# Pairing with exposed strands: a minibinder for an EthD domain

An exposed β-strand poses a double chemical problem: its backbone needs precisely aligned hydrogen-bond partners, while its side chains need neighbours of suitable shape and polarity. On this target, an EthD domain-containing protein from Pseudomonadota, the site combined largely hydrophobic strands with loops rich in charged residues. All structures and outcomes here were computed predictions, and binding was never measured.

Target sequence: MSKADFRQYYENNHRLLGEKYLTGYAAHYQRRYVCSNNTDTQYGIEPNFDVVMEIWFPDQTAMQEAMAALAQPTAQAEIIADEEQLFDRLKTVSFVVDEVASMLPTPCNSREAYE

Starting binder, 82 residues: QRRRVVFEQPNYANRGPSPERLALARRVLDEARAARAAGRPFELDTTFEGADLTFRLVEEDGLPFLNLYEDGAERPEAKDFL

Predicted complex (target, then binder):
């Protein structure tokens, strides 16, 4: 599947399934597609993935409940069938992250001063 | 405590996966879920397309993962929520 077809399928089909099963549990559901044409890649190095998908949960309980709902046989049958058309599950890597953020000042607005 | 889950998902190559690769993935997932529901550990060793594969149920941060290791590698080639 081309990168464009992959994104189109994900956003028009698989995203709707994600929203169906994550509604009520997740605070955010995001797909971050790799921009293959934005950098000089003279050595041709590409990442091992085509999308970074993220789900944000307000707490551990919401995450565990969502995972349990996704594990139900009817949900699994629907999700797996769609995944098999979209991405290689045997090359998918997933993980829970601890996020630590810097508190940075707002960037200087000298360019905005000319509005 | 706020939780963020990240998935790195590769598109299939131009032709998509073989029926045998899909069948393996479904078999391992079904067996791992059955073992977890029964409160048992899960590990499956098999040879597939010339590689020695180990699938293992691993618990991290209270969550079940299905890890795939190729040819005795220390790091998993794939790691996905069960």

The binder's first strand ran between two target segments, pairing with D50 to F57 on one side and V93 to V97 on the other. Its fifth strand met target T92 and S94, and its first helix lay against the loop carrying target E84 to L90. Each design was made from the best one so far, called the baseline. Swaps always refer to binder residues.

## 1. R33Q and L68Y

In the first helix, binder R33 hydrogen-bonded to target Q76, while L68 in the fourth strand grazed target L90. With glutamine and tyrosine in their places, predicted binding was weaker. Q33 only brushed target A71 and Q76, and Y68 gained nothing. The lost hydrogen bond may have mattered, though neither swap was tested alone.

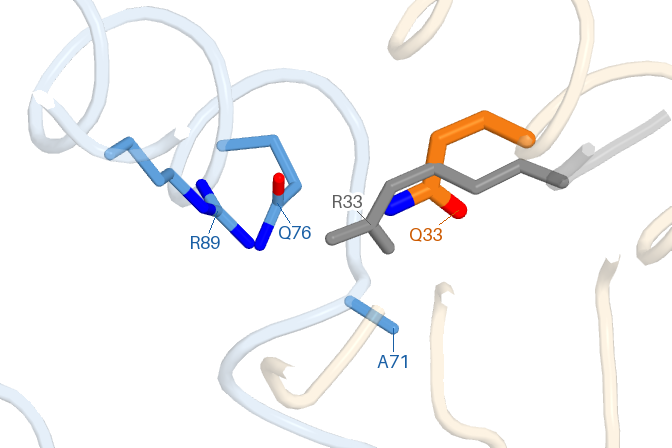
R33Q beside target A71, Q76 and R89, with the old side chain gray, the new one orange and target residues blue. In every panel, a dashed line is a polar contact in that particular model; the description keeps to bonds found in a majority of the models.

## 2. Q9M and N11Q

Binder Q9 hydrogen-bonded to target Y10, and N11, in the loop after the first strand, to the backbone of target M1. Computed binding was essentially unchanged, so the baseline stayed. M9 gave up the Y10 bond but reached target M53, while Q11 added a bond to target D50. Gains and losses may have cancelled.

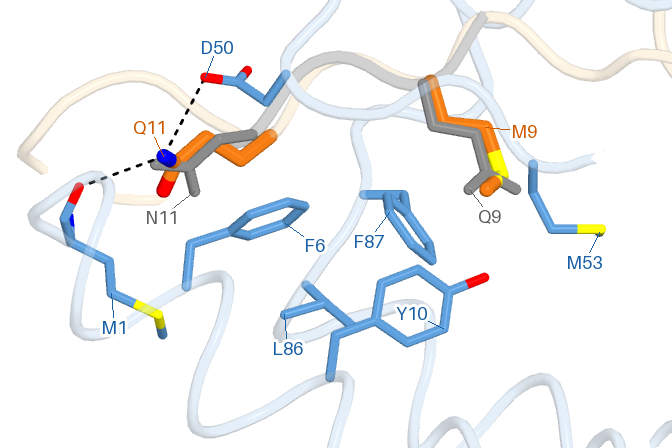
Q9M and N11Q among target M1, F6, Y10, D50 and M53.

## 3. P17Y and L29F

The binder's loop residue P17 skimmed target E84, and helical L29 rested against target I80 and R89. The modelled interface improved, making this the baseline. Y17 found no lasting partner and F29 touched only target R89, but binder Y12 and R15 gained bonds to the backbones of target L86 and P47. The benefit may therefore have come indirectly, from a resettled binder loop.

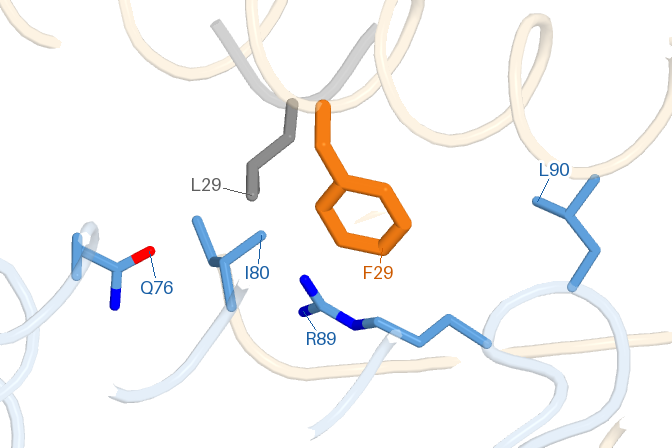
L29F with target Q76, I80, R89 and L90.

## 4. L63I

From the fourth strand, binder L63 lay against target M63, Q64 and M67. Isoleucine left predicted binding about the same and was not kept. It retained only the M67 contact, a loss perhaps offset by a new salt bridge between binder E70 and target K91.

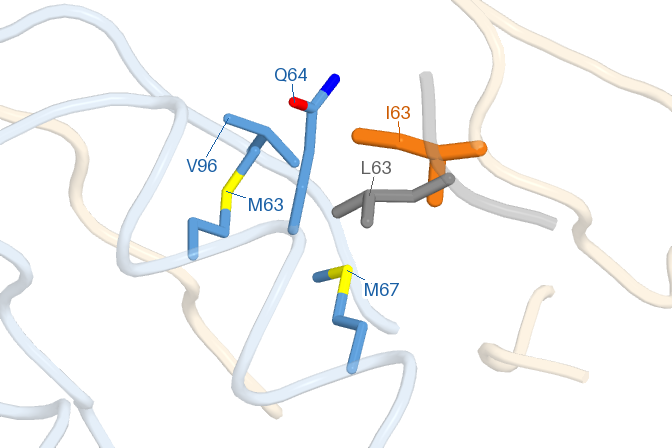
L63I near target M63, Q64, M67 and V96.

## 5. P10R

Just past the first strand, binder P10 touched target K91 and T92 and shared a backbone hydrogen bond with target D88. Computed binding went up, and the swap was carried forward. R10 preserved that bond, reached target N48 and F49, and bonded to the N48 backbone. A long side chain that donates hydrogen bonds plausibly suited this loop's carbonyls.

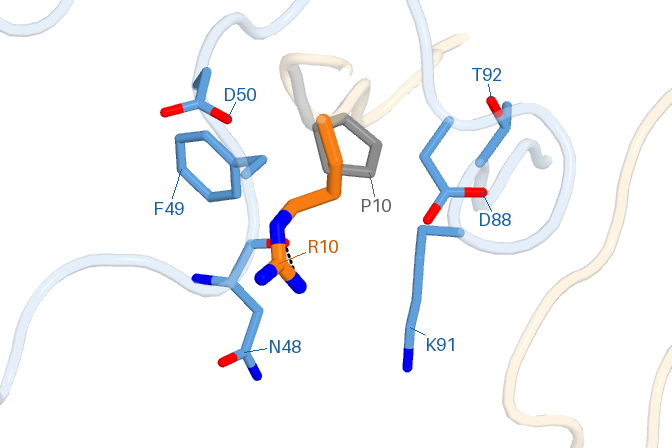
P10R amid target N48, F49, D88, K91 and T92.

## 6. V6W and K79S

Binder V6 sat against target E54, F95 and V97, while K79 paired through its backbone with target T92 and S94. The modelled interface deteriorated sharply. Both positions kept their backbone bonds, and W6 even added target V52, so local contacts did not explain the drop. Tryptophan's bulk or serine's lesser support for a strand might have contributed.

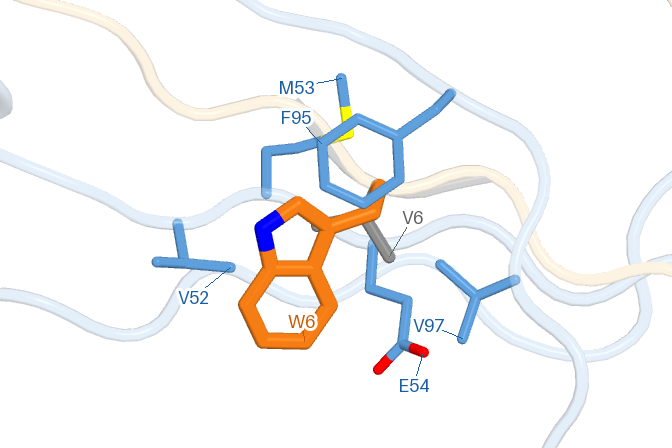
V6W alongside target V52, E54, F95 and V97.

## 7. E8P and R10P

Binder E8 touched target F49 and F95 and paired with the backbone of target V93; R10 bonded to target N48 and D88. Predicted binding was far weaker with the two prolines. All those hydrogen bonds vanished. Earlier designs had held D88 with P10, which pointed to P8 as the larger problem: proline lacks the amide hydrogen needed for strand pairing.

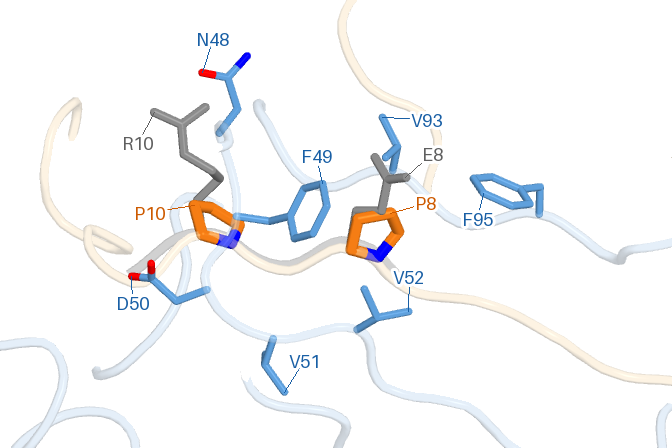
E8P and R10P with target N48, F49, V93 and F95.

## 8. R3I, E8Q, R15Y and F81L

Binder R3 hydrogen-bonded to target Q60, and E8 lay against target F49 and F95. Binder R15 touched target Q85, and F81 met target M67 and S94. Predicted binding was stronger, and all four swaps entered the baseline.

I3 contacted target D59 and M63, Q8 kept the same partners, Y15 had no stable contact, and the L81 backbone bonded to target S94. A β-branched residue at 3 and a neutral one beside the aromatic rings may have suited the strand, but no swap could be credited individually.

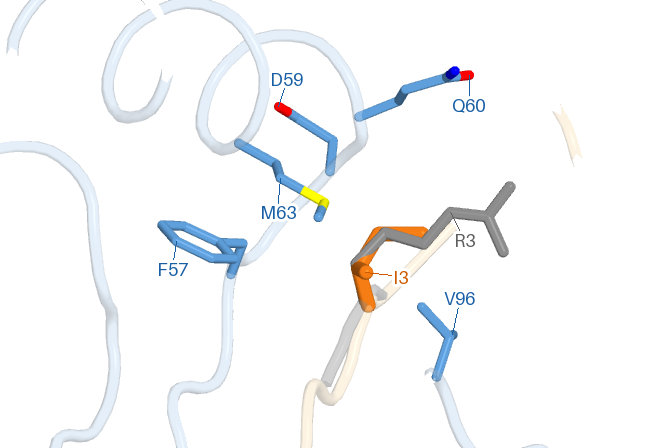
R3I beside target F57, D59, Q60 and M63.

## 9. V5N, F7S, Q8M and D80N

Binder V5 touched target F57, F7 met target M53 and S94, Q8 lay on target F49 and F95, and D80 adjoined target T92. Computed binding went down steeply. The first strand stayed paired, M8 added side contact with target V93, and S7 and N80 bonded to target S94 and R89, respectively. However, hydrophobic contact with target F57 and M53 disappeared at positions 5 and 7, probably outweighing those additions.

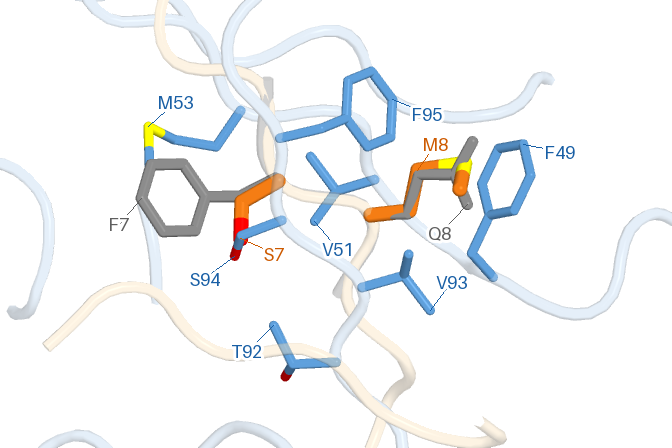
Q8M and F7S among target F49, M53, V93, S94 and F95.

## 10. Y12F and F29W

Binder Y12 nestled against target M1, Q85, L86 and F87, and F29 leaned on target R89. This pair of swaps made the modelled interface deteriorate. F12 kept its backbone bond to target L86 but now rested on F87 and D88, while W29 found no new partner. The tyrosine hydroxyl may have helped position the loop, although the bulkier W29 could also have been responsible.

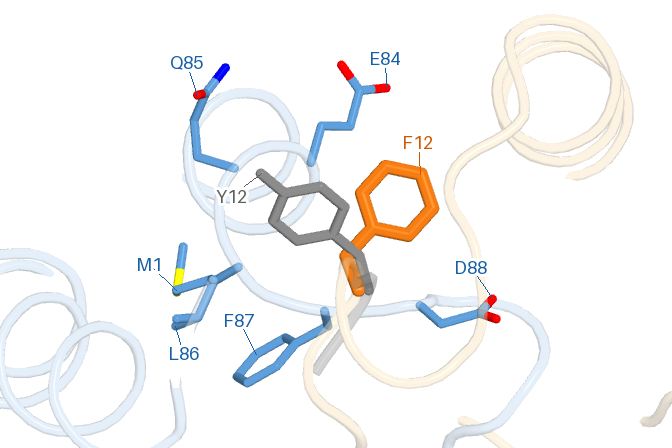
Y12F near target M1, Q85, L86, F87 and D88.

## 11. Q8V, Q9M, R10A and N11H

Along this binder stretch, Q8 touched target F49 and F95, Q9 bonded to target Y10, R10 reached target N48, and N11 bonded to target M1. The result was weaker predicted binding. V8 kept its partners and M9 spread onto target T92, but the Y10 and M1 bonds and the N48 contact were gone. Extra nonpolar contact apparently did not replace these polar interactions.

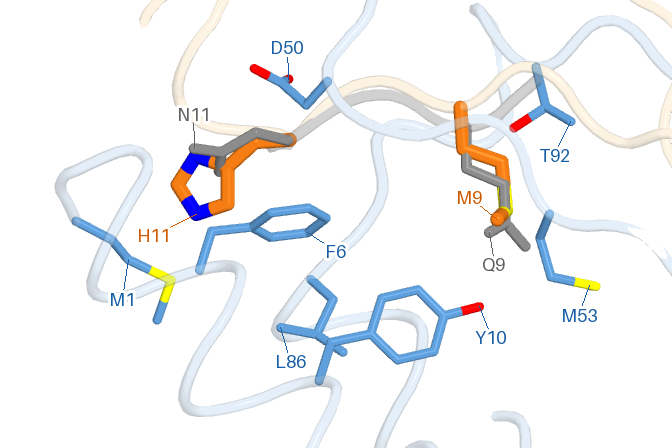
Q9M and N11H with target M1, Y10, D50, M53 and T92.

## 12. I3R, R10E, D30A and L81F

Binder I3 touched target D59 and M63, R10 met target N48 and K91, and L81 bonded to target S94; D30 had no regular partner. Computed binding went down. R3 regained target Q60, F81 regained target M67, and A30 stayed uninvolved. E10 formed no salt bridge with target K91, so reversing the charge seemed to offer little, though the contacts did not single out a cause.

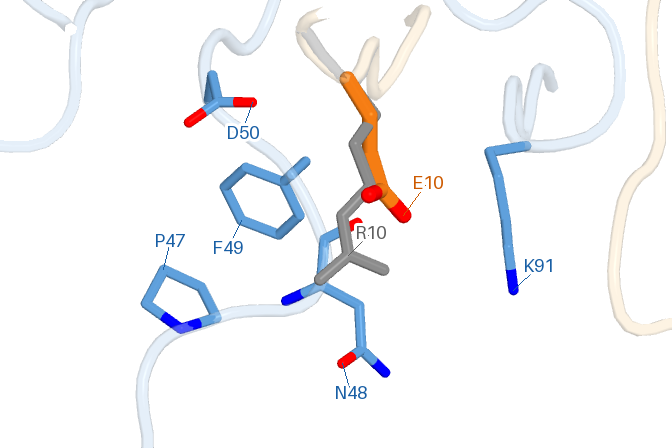
R10E beside target P47, N48, F49, D50 and K91.

## 13. Q8L and R33N

Binder Q8 contacted target F49 and F95, and R33 hydrogen-bonded to target Q76. The modelled interface held level, and the baseline was retained. L8 extended over target V52 and V93, whereas N33 lost the Q76 bond. Better hydrophobic contact may have balanced a cost like that suspected in design 1.

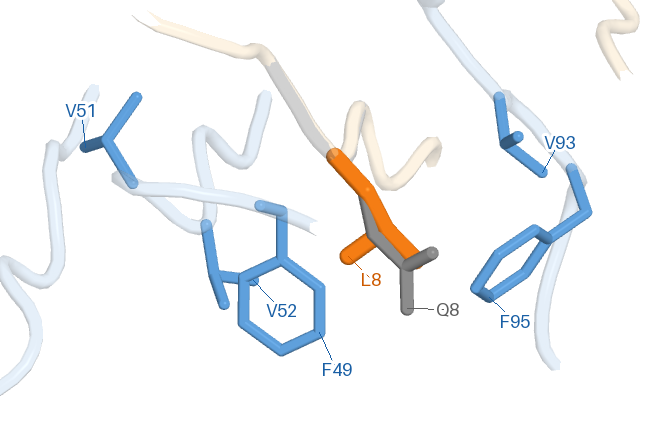
Q8L amid target F49, V52, V93 and F95.

## 14. I3M, F7L, F65H and L68N

Binder I3 met target D59 and M63, and F7 met target M53 and S94. In the fourth strand, F65 and L68 made glancing contact with target S94 and L90, respectively. Predicted binding came out weaker. Yet M3 added target Q60, L7 added target T92, and H65 bonded to target S94. These contacts gave no clear explanation; polar residues at 65 and 68 might have unsettled the binder's own fold.

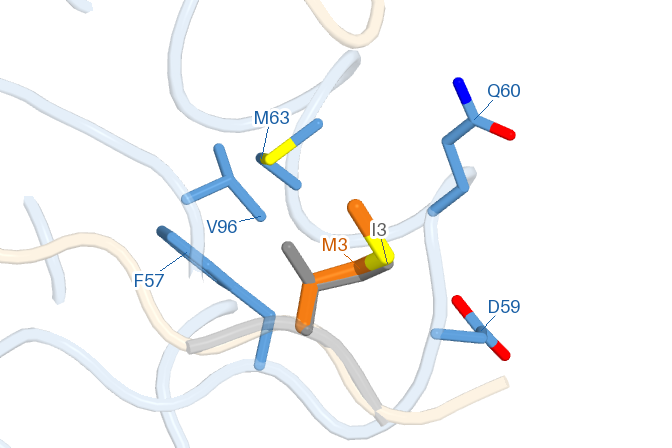
I3M alongside target F57, D59, Q60 and M63.

## 15. I3Y and K79I

Binder I3 rested on target D59 and M63, while the K79 backbone bonded to target T92 and S94. Computed binding dropped a long way. Y3 left M63 for target Q60 and V96. I79 touched target L90 but lost its backbone bonds, as did binder L81. Loosening of the fifth strand was a plausible cause, though either swap could have triggered it.

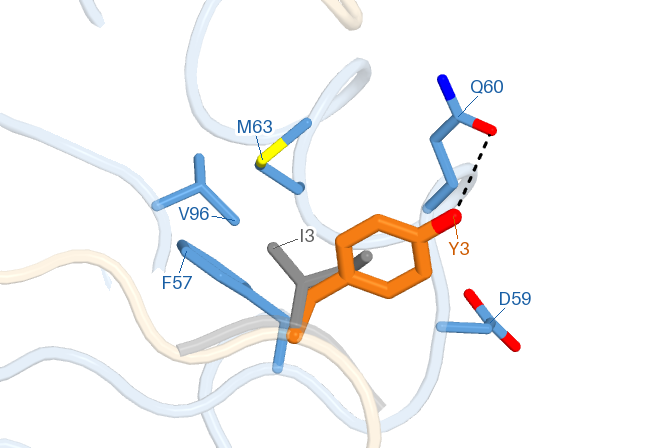
I3Y with target D59, Q60, M63 and V96.

## 16. R4L, V5I, Q9M and K79Q

Binder R4 formed a salt bridge with target E99, V5 touched target F57, Q9 bonded to target Y10, and K79 paired with target T92 and S94. Predicted binding was much weaker. The binder could not be placed reliably, so its new contacts were unknown. Removing the salt bridge while also altering position 79 was one possible explanation.

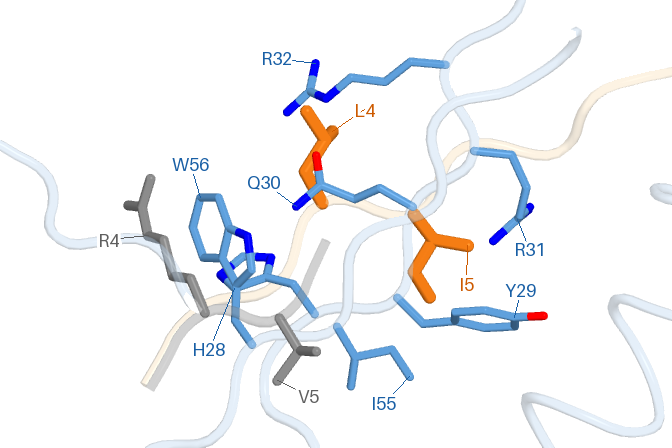
R4L and V5I, superimposed on the baseline pose, near target Q30, R32, I55 and W56.

## 17. R4W and N11I

Besides bridging to target E99, binder R4 lay along target W56 and V97; N11 bonded to the backbone of target M1. Here the modelled interface deteriorated. W4 kept W56 and V97 without the salt bridge, and I11 exchanged M1 for target K3. Both swaps removed a polar interaction that hydrophobic contact seemingly could not replace.

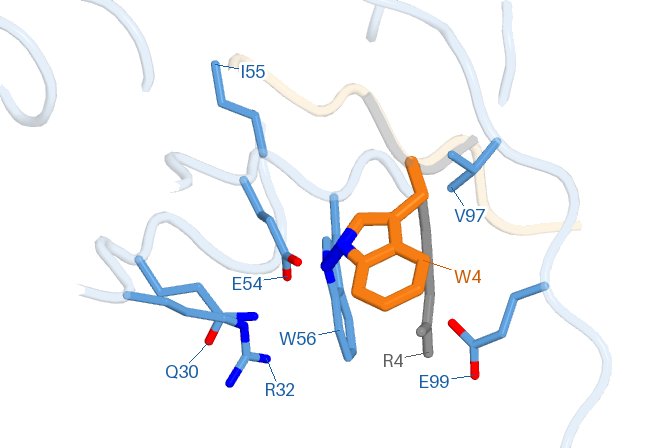
R4W beside target E54, W56, V97 and E99.

## 18. F7L, Q8F, Q9M and A78V

Binder F7 paired with target M53, Q8 with target V93, and Q9 with target D50 and V51, while A78 touched target K91. A large fall in computed binding followed. The pose shifted, with V78 meeting target L90 and the first strand slipping by one residue: F8 took over target M53, M9 took V93, and L7 took F95. An unbroken hydrophobic run may have made the alternative alignment accessible.

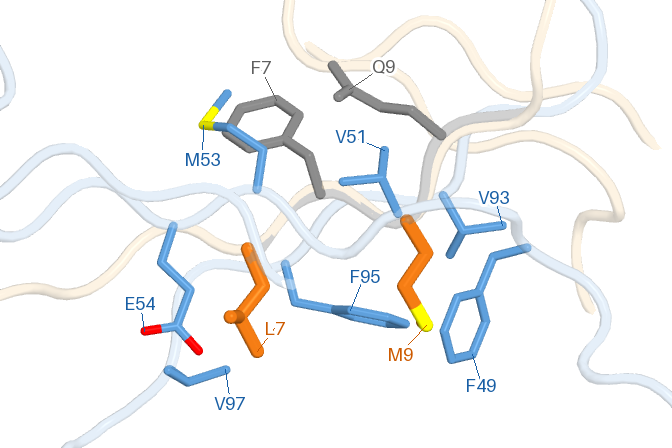
Q9M and F7L among target F49, M53, E54, V93, F95 and V97.

## What the predictions favored

Design 8 was the best overall, with far stronger predicted binding than the start. It carried P17Y and L29F from design 3, P10R from design 5, and its own R3I, E8Q, R15Y and F81L.

Final binder: QRIRVVFQQRNYANYGYSPERLALARRVFDEARAARAAGRPFELDTTFEGADLTFRLVEEDGLPFLNLYEDGAERPEAKDLL

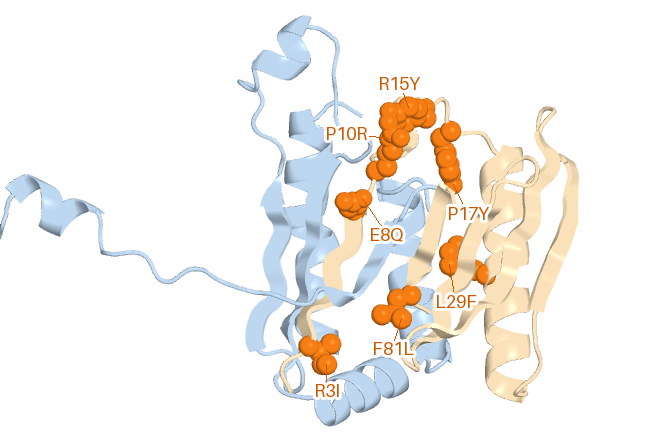
The final complex, with the target pale blue, the binder pale orange and side chains that differ from the start as orange spheres.

The predictions favored an interface built on backbone pairing by binder positions 3 to 9, supported by positions 79 and 81. Hydrophobic I3, V5, V6 and F7 covered target M63, F57, F95 and M53, while R4 supplied a positive charge for target E99. Position 8 accommodated glutamine or leucine, and methionine at 9 showed no advantage over glutamine.

Around the strands, the favored binder residues were often polar: arginine at 10, the only improvement traced to a single swap, an amide at 11 for target M1, and tyrosine at 12. In the helix, binder R21, R26 and R33 met target D88, E84 and Q76, while L24 and A25 covered target L90.

The predictions disfavored proline within the first strand, small polar residues at 5 and 7, a wholly hydrophobic run from 5 to 9, and hydrophobic replacements at 4 and 11. Every design that replaced K79 also had much weaker computed binding. All these warnings came from combined swaps, so they applied more firmly to the combinations than to any one residue.